# A nanobody against a helix and strand surface of an A/B barrel protein

This site asks a binder to handle several kinds of chemistry at once. A helical face mixes greasy side chains with acidic ones, so covering it means also finding partners for its carboxylates. Beside it runs a strand whose backbone offers hydrogen bonds to a loop that can line up with it.

The target is a stress-response A/B barrel domain-containing protein from Verrucomicrobiae, possibly one domain of it: MIHYIAFYTLKDGVTSENIEEMIRMSRSRLLKINEAHNVRSGRTIQEKSEFPFFVSADFESMDKLAIFREDPQNLKFEREVIQPHTKDCKEYLFETEPGKDIKYS

The starting binder is a 122-residue nanobody: EVQLQASGGGLVQAGGSLRLSCAASGSDIYVLSMAWYRQSPGKERELVAKSFGGGTRYADSVKGRFTISNDAAKNTVDLQMNSLKPEDTAVYYCNAAVVPLRGGLFVLEDVWGQGTQVTVSS

The predicted pose of the binder on its target:
Amino acid sequence: MIHYIAFYTLKDGVTSENIEEMIRMSRSRLLKINEAHNVRSGRTIQEKSEFPFFVSADFESMDKLAIFREDPQNLKFEREVIQPHTKDCKEYLFETEPGKDIKYS
Amino acid sequence: EVQLQASGGGLVQAGGSLRLSCAASGSDIYVLSMAWYRQSPGKERELVAKSFGGGTRYADSVKGRFTISNDAAKNTVDLQMNSLKPEDTAVYYCNAAVVPLRGGLFVLEDVWGQGTQVTVSS
Repeated sequence: MIHYIAFYTLKDGVTSENIEEMIRMSRSRLLKINEAHNVRSGRTIQEKSEFPFFVSADFESMDKLAIFREDPQNLKFEREVIQPHTKDCKEYLFETEPGKDIKYS
Repeated sequence: EVQLQASGGGLVQAGGSLRLSCAASGSDIYVLSMAWYRQSPGKERELVAKSFGGGTRYADSVKGRFTISNDAAKNTVDLQMNSLKPEDTAVYYCNAAVVPLRGGLFVLEDVWGQGTQVTVSS
């Protein structure tokens, strides 16, 4: 399984309400994408953060990640949420073993 | 370091054809997508065609006339440009989204090639 994390810096003037909407929009758009598993987004709990907003998801392969990046719902998310509110993004990929991230109590 | 090498540009008469080719060089990389963009003077760079994960995407203005194809084993992408129009005149740029596989943390990067001029005369 491939773990994808995108960290975003925000434009000047982005409010707490804007970030809450960004989180809601990430759910409404990205959860519709079949290739993406365990979609999450969130905001920093720190007063100051280099990356106040993130999106993460899991993919079965690099090809599935490539399909996700071009999905119409992701493109809408980029246009409606990312472009208006963010100024930079850093994207990181991790290879995970399925059993290491899944534990029975 | 990942580098993109583009070729195949030139001068052609309207209605003619050209084939652009682009190769990504570098060791220990994974190529997520390869694309062609173009830029006319005074305009913003625009997507022409993209190949990714078994799929393709085309700008409306080239759909049906241009065909993108890739060879994943060679990390190459070609753009077959048919029925060329004067409006297709631009500098064409190859782009790739790549993941260098060095270490345990992989960083997704966009890499750009040098532009190649395509000129379509009437």

Numbering runs sequentially along each chain and follows no antibody scheme. All structures and outcomes here are computer predictions, and none is measured. Each trial makes substitutions in the template, the best design so far, and is compared with it.

At the start, the binder's CDR1 uses Y30 and L32 to cover target M62, D63, L65 and A66. In CDR2, F52 lies on target A66, I67 and E70, while K50 and R57 form salt bridges with E70. CDR3 follows the target strand from E91 to L93.

## CDR1 and CDR2 on the helical face

Trial 1 changes L to V at position 32 and K to N at position 50. Computed binding goes down, and no pose can be assigned with confidence. Valine has less reach toward target M62, L65 and A66, and neutral asparagine cannot keep the salt bridge with E70. Either could account for the loss.

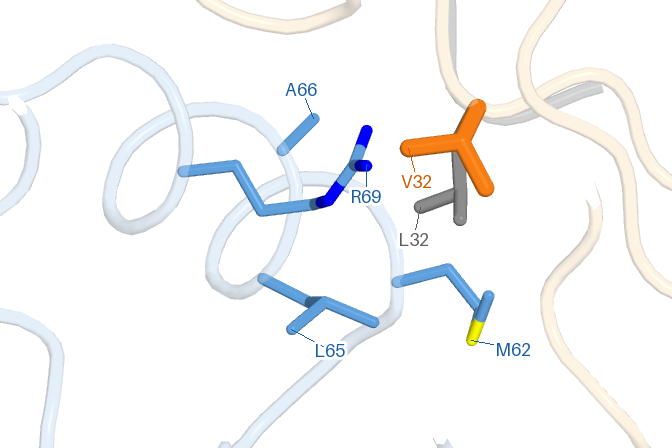
L to V at position 32 near target M62, L65, A66 and R69, with the old side chain gray, the new one orange and target residues blue. Throughout, dashed lines are the polar contacts of just the one model drawn; the discussion ignores those that don't recur across predictions.

Trial 2 makes Y to D at position 30 and L to P at position 32. The predicted loss is large, and the pose is uncertain. Y30 covers target M62 and hydrogen-bonds to D63, so aspartate would put one acid beside another. Proline may also distort CDR1.

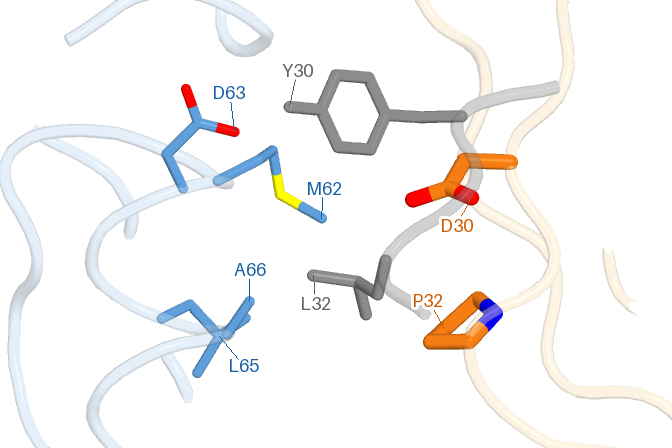
Y to D at position 30 and L to P at position 32, with target M62, D63, L65 and A66.

Trial 3 pairs Y to D at position 30 with K to R at position 50. The modelled interaction gets much weaker, again without a reliable pose. Arginine keeps the charge that suits target E70, which casts suspicion on the aspartate, although the bulkier base may also fit poorly.

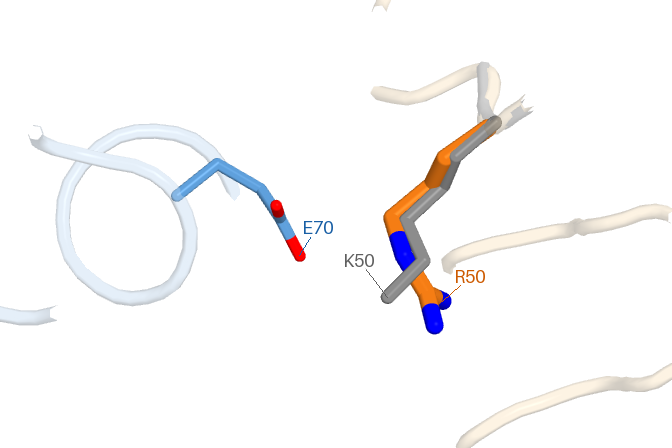
K to R at position 50 beside target E70, with the variant laid onto the template's pose.

Trial 4 introduces L to F at position 32 and F to Y at position 52. The pair is expected to reduce affinity. F32 keeps the leucine's contacts and adds target R69, but Y52 retains only E70, giving up A66 and I67. Binder Y30 gains a hydrogen bond to the D63 backbone, while L108 loses its backbone bond with target E91. The added hydroxyl may sit badly on the nonpolar patch.

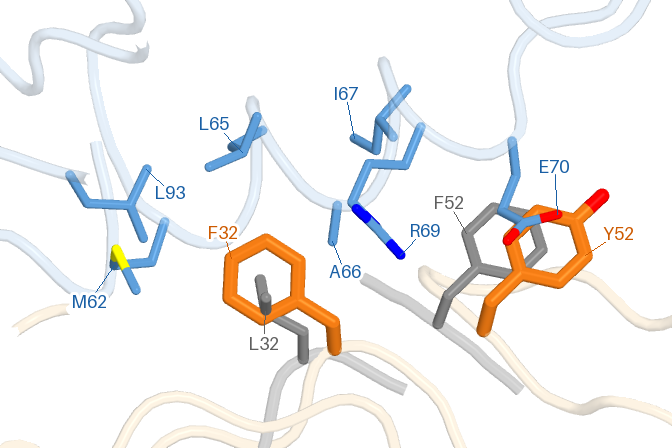
L to F at position 32 and F to Y at position 52, with target M62, L65, A66, I67, R69 and E70.

## CDR2 and CDR3 across the helix and strand

Trial 5 changes G to R at position 55 and F to R at position 106. Computed binding goes up. Where glycine made no steady contact, R55 lies against target I67 and forms a salt bridge with E35. R106 only grazes target E91, losing the phenylalanine's packing and backbone bond with L93. Binder R57 gains a bond to the E70 backbone, while L32, V107 and L108 lose contacts. The new contacts favor R55 as the explanation, though extra positive charge at either position could suit this acidic site. Both substitutions enter the template.

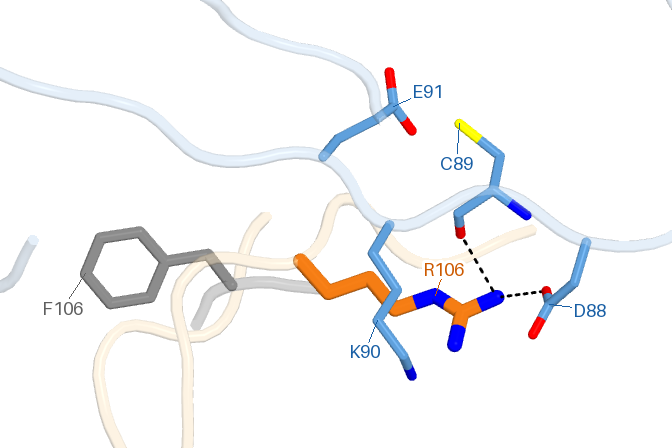
F to R at position 106 near target D88, C89, K90 and E91, with the old binder laid onto the new pose.

Trial 6 makes K to D at position 50 and R to T at position 106. The result is a large predicted loss with no dependable pose. R106 has little contact to lose, whereas D50 turns a salt bridge with target E70 into a likely repulsion.

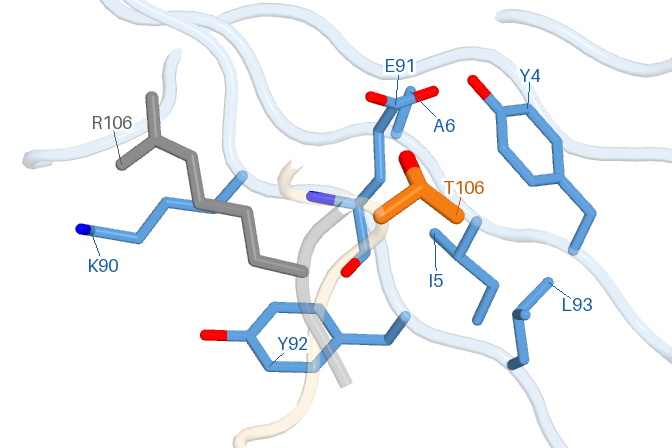
R to T at position 106 near target K90, E91, Y92 and L93, with the variant laid onto the template's pose.

Trial 7 combines R to P at position 57 with L to Y at position 105. Computed binding is about the same, so the template stands. Proline gives up both the salt bridge and the hydrogen bond with target E70. Y105 packs against target K90 and Y92 and makes a backbone bond with E91, where leucine only brushed the strand. The two effects may cancel.

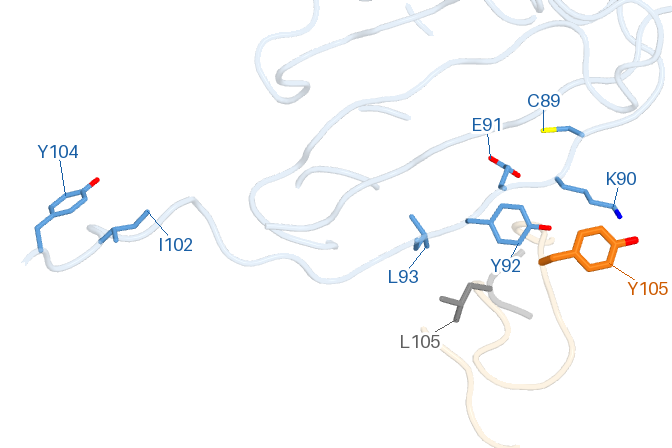
L to Y at position 105, with target K90, E91, Y92 and Y104.

## Around target M62 and E70

Trial 8 changes Y to R at position 30 and R to G at position 57. Computed binding falls sharply, and the pose is unresolved. The ring on target M62 goes, along with R57's hold on E70. Since trial 7 tolerates losing R57, the tyrosine may matter more, though that trial has possible compensation from Y105.

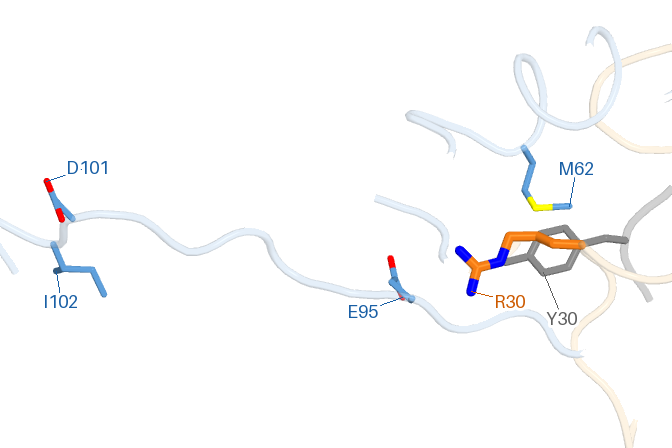
Y to R at position 30, with target M62, E95, D101 and I102.

Trial 9 makes L to M at position 32 and K to S at position 50. The modelled interaction is far weaker, with no trustworthy pose. Methionine could plausibly replace leucine against target A66 and R69, but serine is too short and lacks the charge to replace lysine at E70.

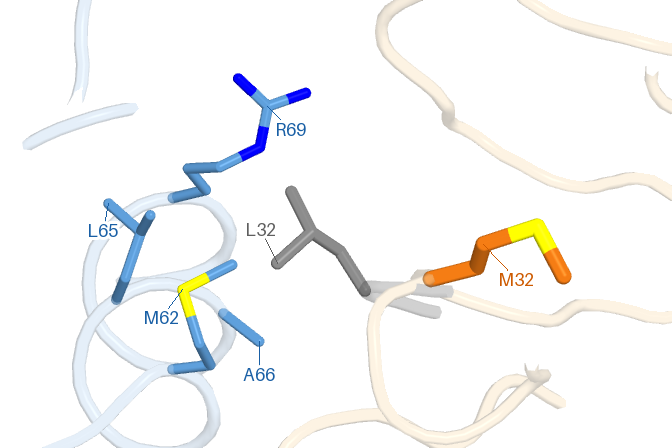
L to M at position 32 near target M62, L65, A66 and R69, with the variant laid onto the template's pose.

Trial 10 pairs F to H at position 52 with L to Q at position 108. These are expected to reduce affinity greatly, and the binder finds no clear placement. F52 rests on target I67 and E70, while L108 just touches R69. Both replacements are more polar, and the smaller histidine ring probably covers I67 less well.

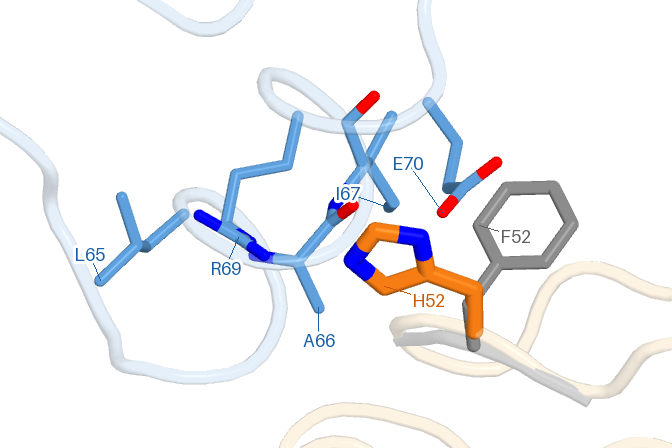
F to H at position 52 near target A66, I67 and E70, with the variant laid onto the template's pose.

## The strand edge and the neighboring helix

Trial 11 changes L to R at position 101 and V to I at position 107. The modelled interaction gets stronger. L101 only skims target Y104, and R101 makes no steady contact. I107 grazes target E91, much as valine grazes E91 and R69. These contacts do not explain the gain. Both substitutions are carried forward.

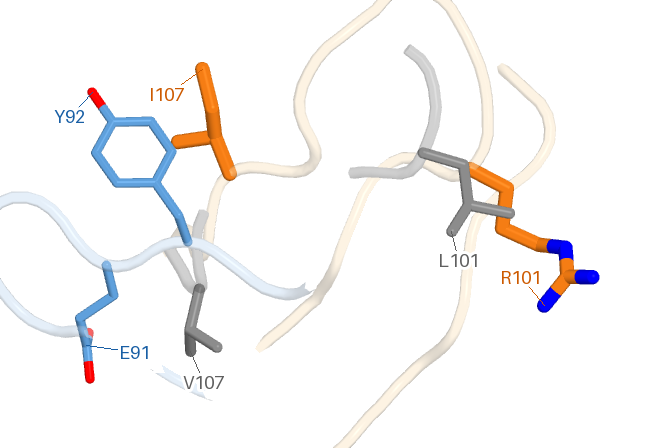
V to I at position 107 and L to R at position 101, with target E91 and Y92 and the old binder laid onto the new pose.

Trial 12 makes Y to V at position 30 and K to E at position 50. Computed binding drops steeply, leaving the pose in doubt. Valine cannot hydrogen-bond to the target D63 side chain and offers less cover for M62, while glutamate would face E70 with a like charge.

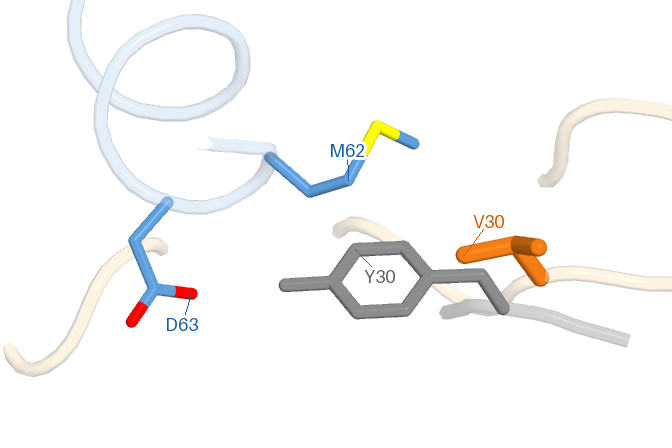
Y to V at position 30 near target M62 and D63, with the variant laid onto the template's pose.

Trial 13 introduces G to A at position 53 and L to I at position 108. The pair is expected to enhance affinity. Alanine turns glancing contacts into packing on target D63 and I67. I108 packs on target R69, E91 and L93 and makes a backbone bond with E91, where the template's leucine has no steady contact. Binder R106 now pairs with the L93 backbone and R57 reaches L75, although the R55 salt bridge and the R57 bond to the E70 backbone are lost. A closer fit on both helix and strand is a likely reason, and both substitutions join the template.

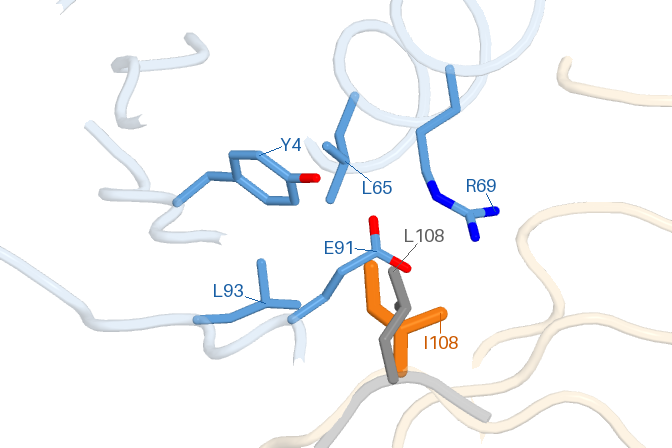
L to I at position 108, with target Y4, L65, R69, E91 and L93.

Trial 14 changes V to K at position 99 and I to N at position 108. A large predicted loss follows. K99 forms a salt bridge with target E91 and still touches L93, but leaves M62. N108 loses all steady contact, and binder R106 loses its backbone bond with L93. The new ion pair apparently cannot make up for the lost packing and strand pairing.

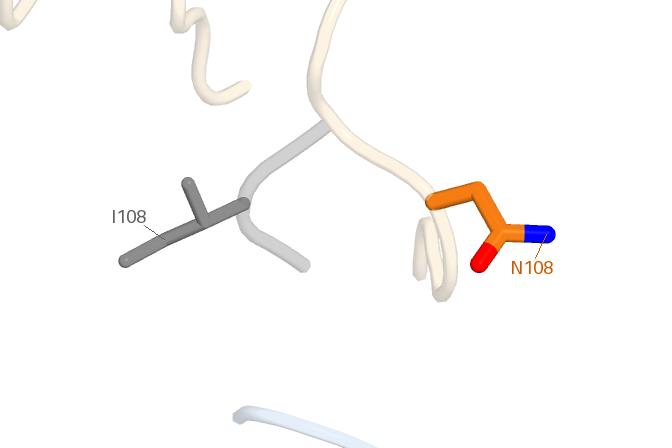
I to N at position 108, with the old binder laid onto the new pose and no target residue close enough to draw.

## The rim and the aromatic contacts

Trial 15 makes R to K at both positions 57 and 101. The modelled interaction is essentially unchanged, and the template stays. K57 keeps the salt bridge with target E70 and trades contact with L75 for a bond to the E70 backbone. K101 lies on target Y104 as the template's arginine does. Either base seems to serve.

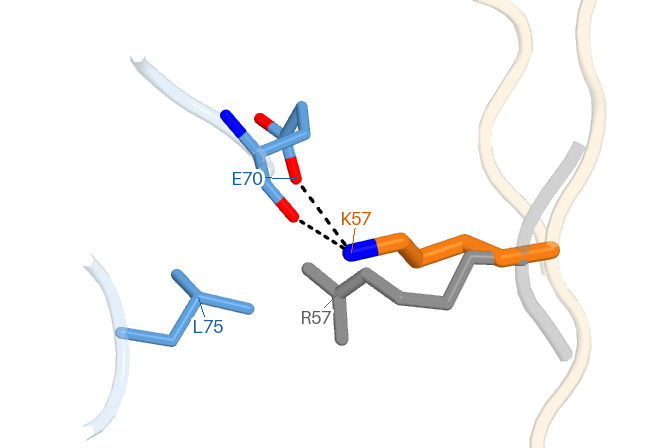
R to K at position 57, with target E70 and L75.

Trial 16 combines Y to F at position 30 with F to L at position 52. Computed binding goes down by a wide margin. F30 still covers target M62 and Y104 but loses the hydrogen bonds to the D63 side chain and backbone. L52 keeps I67 and E70 and adds A66, while binder R57 leaves L75. With most packing preserved, the missing hydroxyl is a likely cause, though the ring at 52 may matter too.

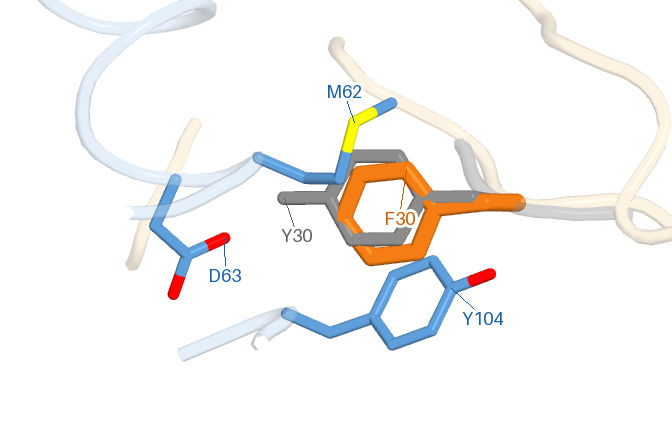
Y to F at position 30, with target M62, D63 and Y104.

Trial 17 changes R to G at position 55 and I to L at position 108, restoring two starting residues. The modelled interaction gets weaker. Target I67 loses contact with both position 55 and binder A53. L108 keeps R69 and the backbone bond with E91 but misses L93. New contacts from binder R101 to target Y104 and binder L105 to target F94 seem not to offset the thinner cover on I67 and L93.

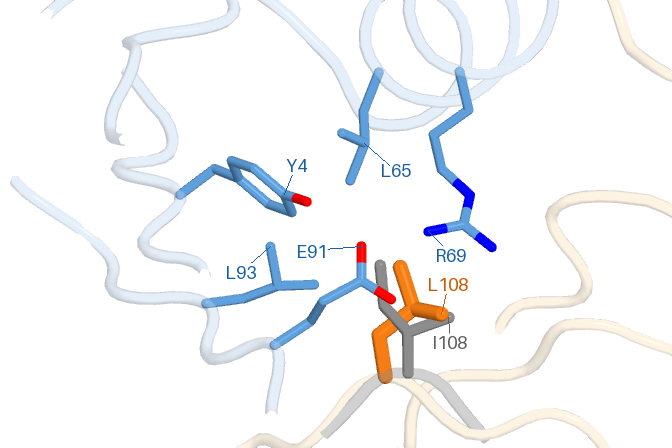
I to L at position 108, with target Y4, L65, R69, E91 and L93.

Trial 18 makes L to F at position 32 and R to L at position 101. There is no clear predicted gain or loss, so neither is kept. F32 adds target M62 and L93 to L65 and A66, but binder V99 loses M62, so the packing may largely be redistributed. L101 keeps the contact with target Y104. This tolerance of F32 points toward Y52 as the problem in trial 4, though the templates differ.

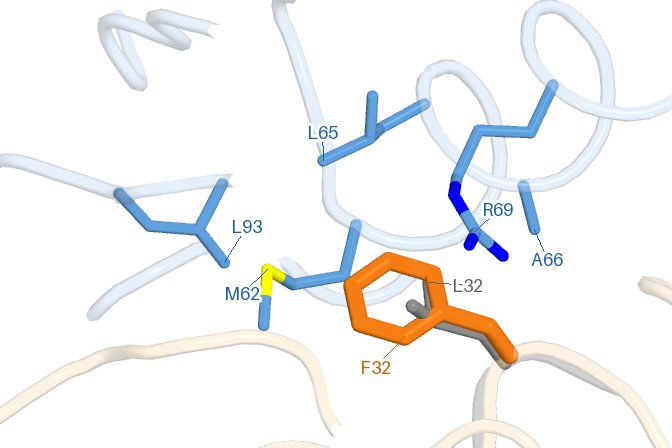
L to F at position 32, with target M62, L65, A66, R69 and L93.

Trial 19 pairs Y to F at position 30 with F to N at position 52. Affinity is expected to fall markedly. F30 again lacks both bonds to target D63. N52 hydrogen-bonds to the A66 backbone and touches A66 and E70 but leaves I67, and binder R57 loses L75. The shared loss with trial 16 implicates the hydroxyl, although both trials also remove F52.

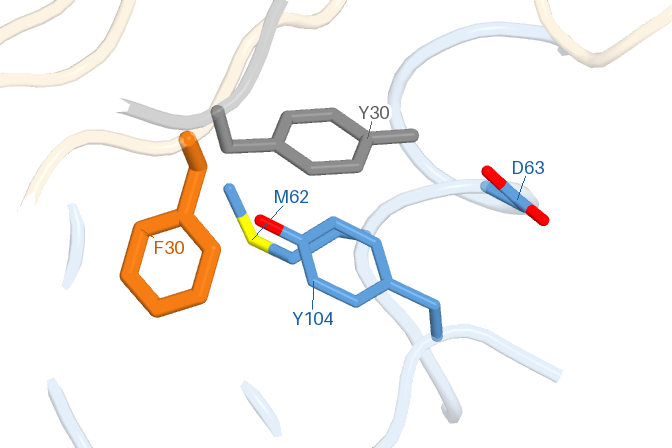
Y to F at position 30 beside target M62, D63 and Y104.

## What this target wants

The best design is the template from trial 13, with far stronger computed binding than the start and a confidently predicted interface. It carries A53, R55, R101, R106, I107 and I108.

Its sequence is: EVQLQASGGGLVQAGGSLRLSCAASGSDIYVLSMAWYRQSPGKERELVAKSFAGRTRYADSVKGRFTISNDAAKNTVDLQMNSLKPEDTAVYYCNAAVVPRRGGLRIIEDVWGQGTQVTVSS

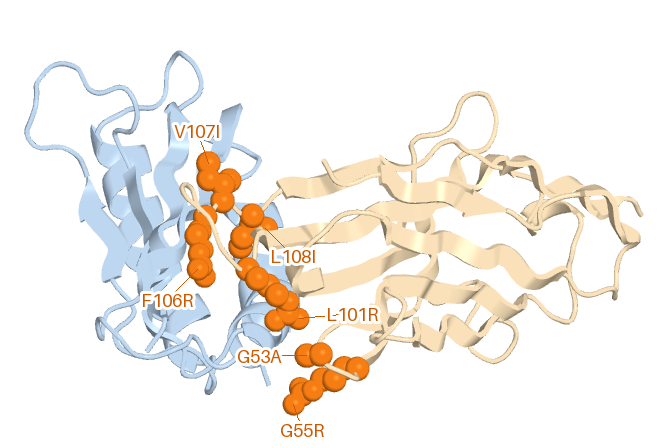
The whole final complex, with the target pale blue, the binder pale orange and side chains that differ from the start as orange spheres.

Substitutions always come in pairs here, so preferences at single positions are inferences. On the helical face, the predictions favor keeping binder Y30, K50 and F52. Tyrosine covers target M62 while hydrogen-bonding to D63, lysine pairs with E70, and phenylalanine lies on I67. Every trial that replaces one of these gives a predicted loss, even with a close relative. A53 and R55 add cover around target I67, and position 32 suits leucine or phenylalanine.

Along the strand, the predictions favor nonpolar V99 and I108 against target L93, with backbone bonds from binder positions 106 and 108 to target L93 and E91. The rim looks more permissive, accepting arginine or lysine at 57, and either base or leucine at 101.

The changes to avoid are acids facing target D63 or E70, loss of the hydroxyl at binder position 30, and polar side chains at 52 or 108. An added salt bridge is not predicted to help when it comes with the loss of strand packing.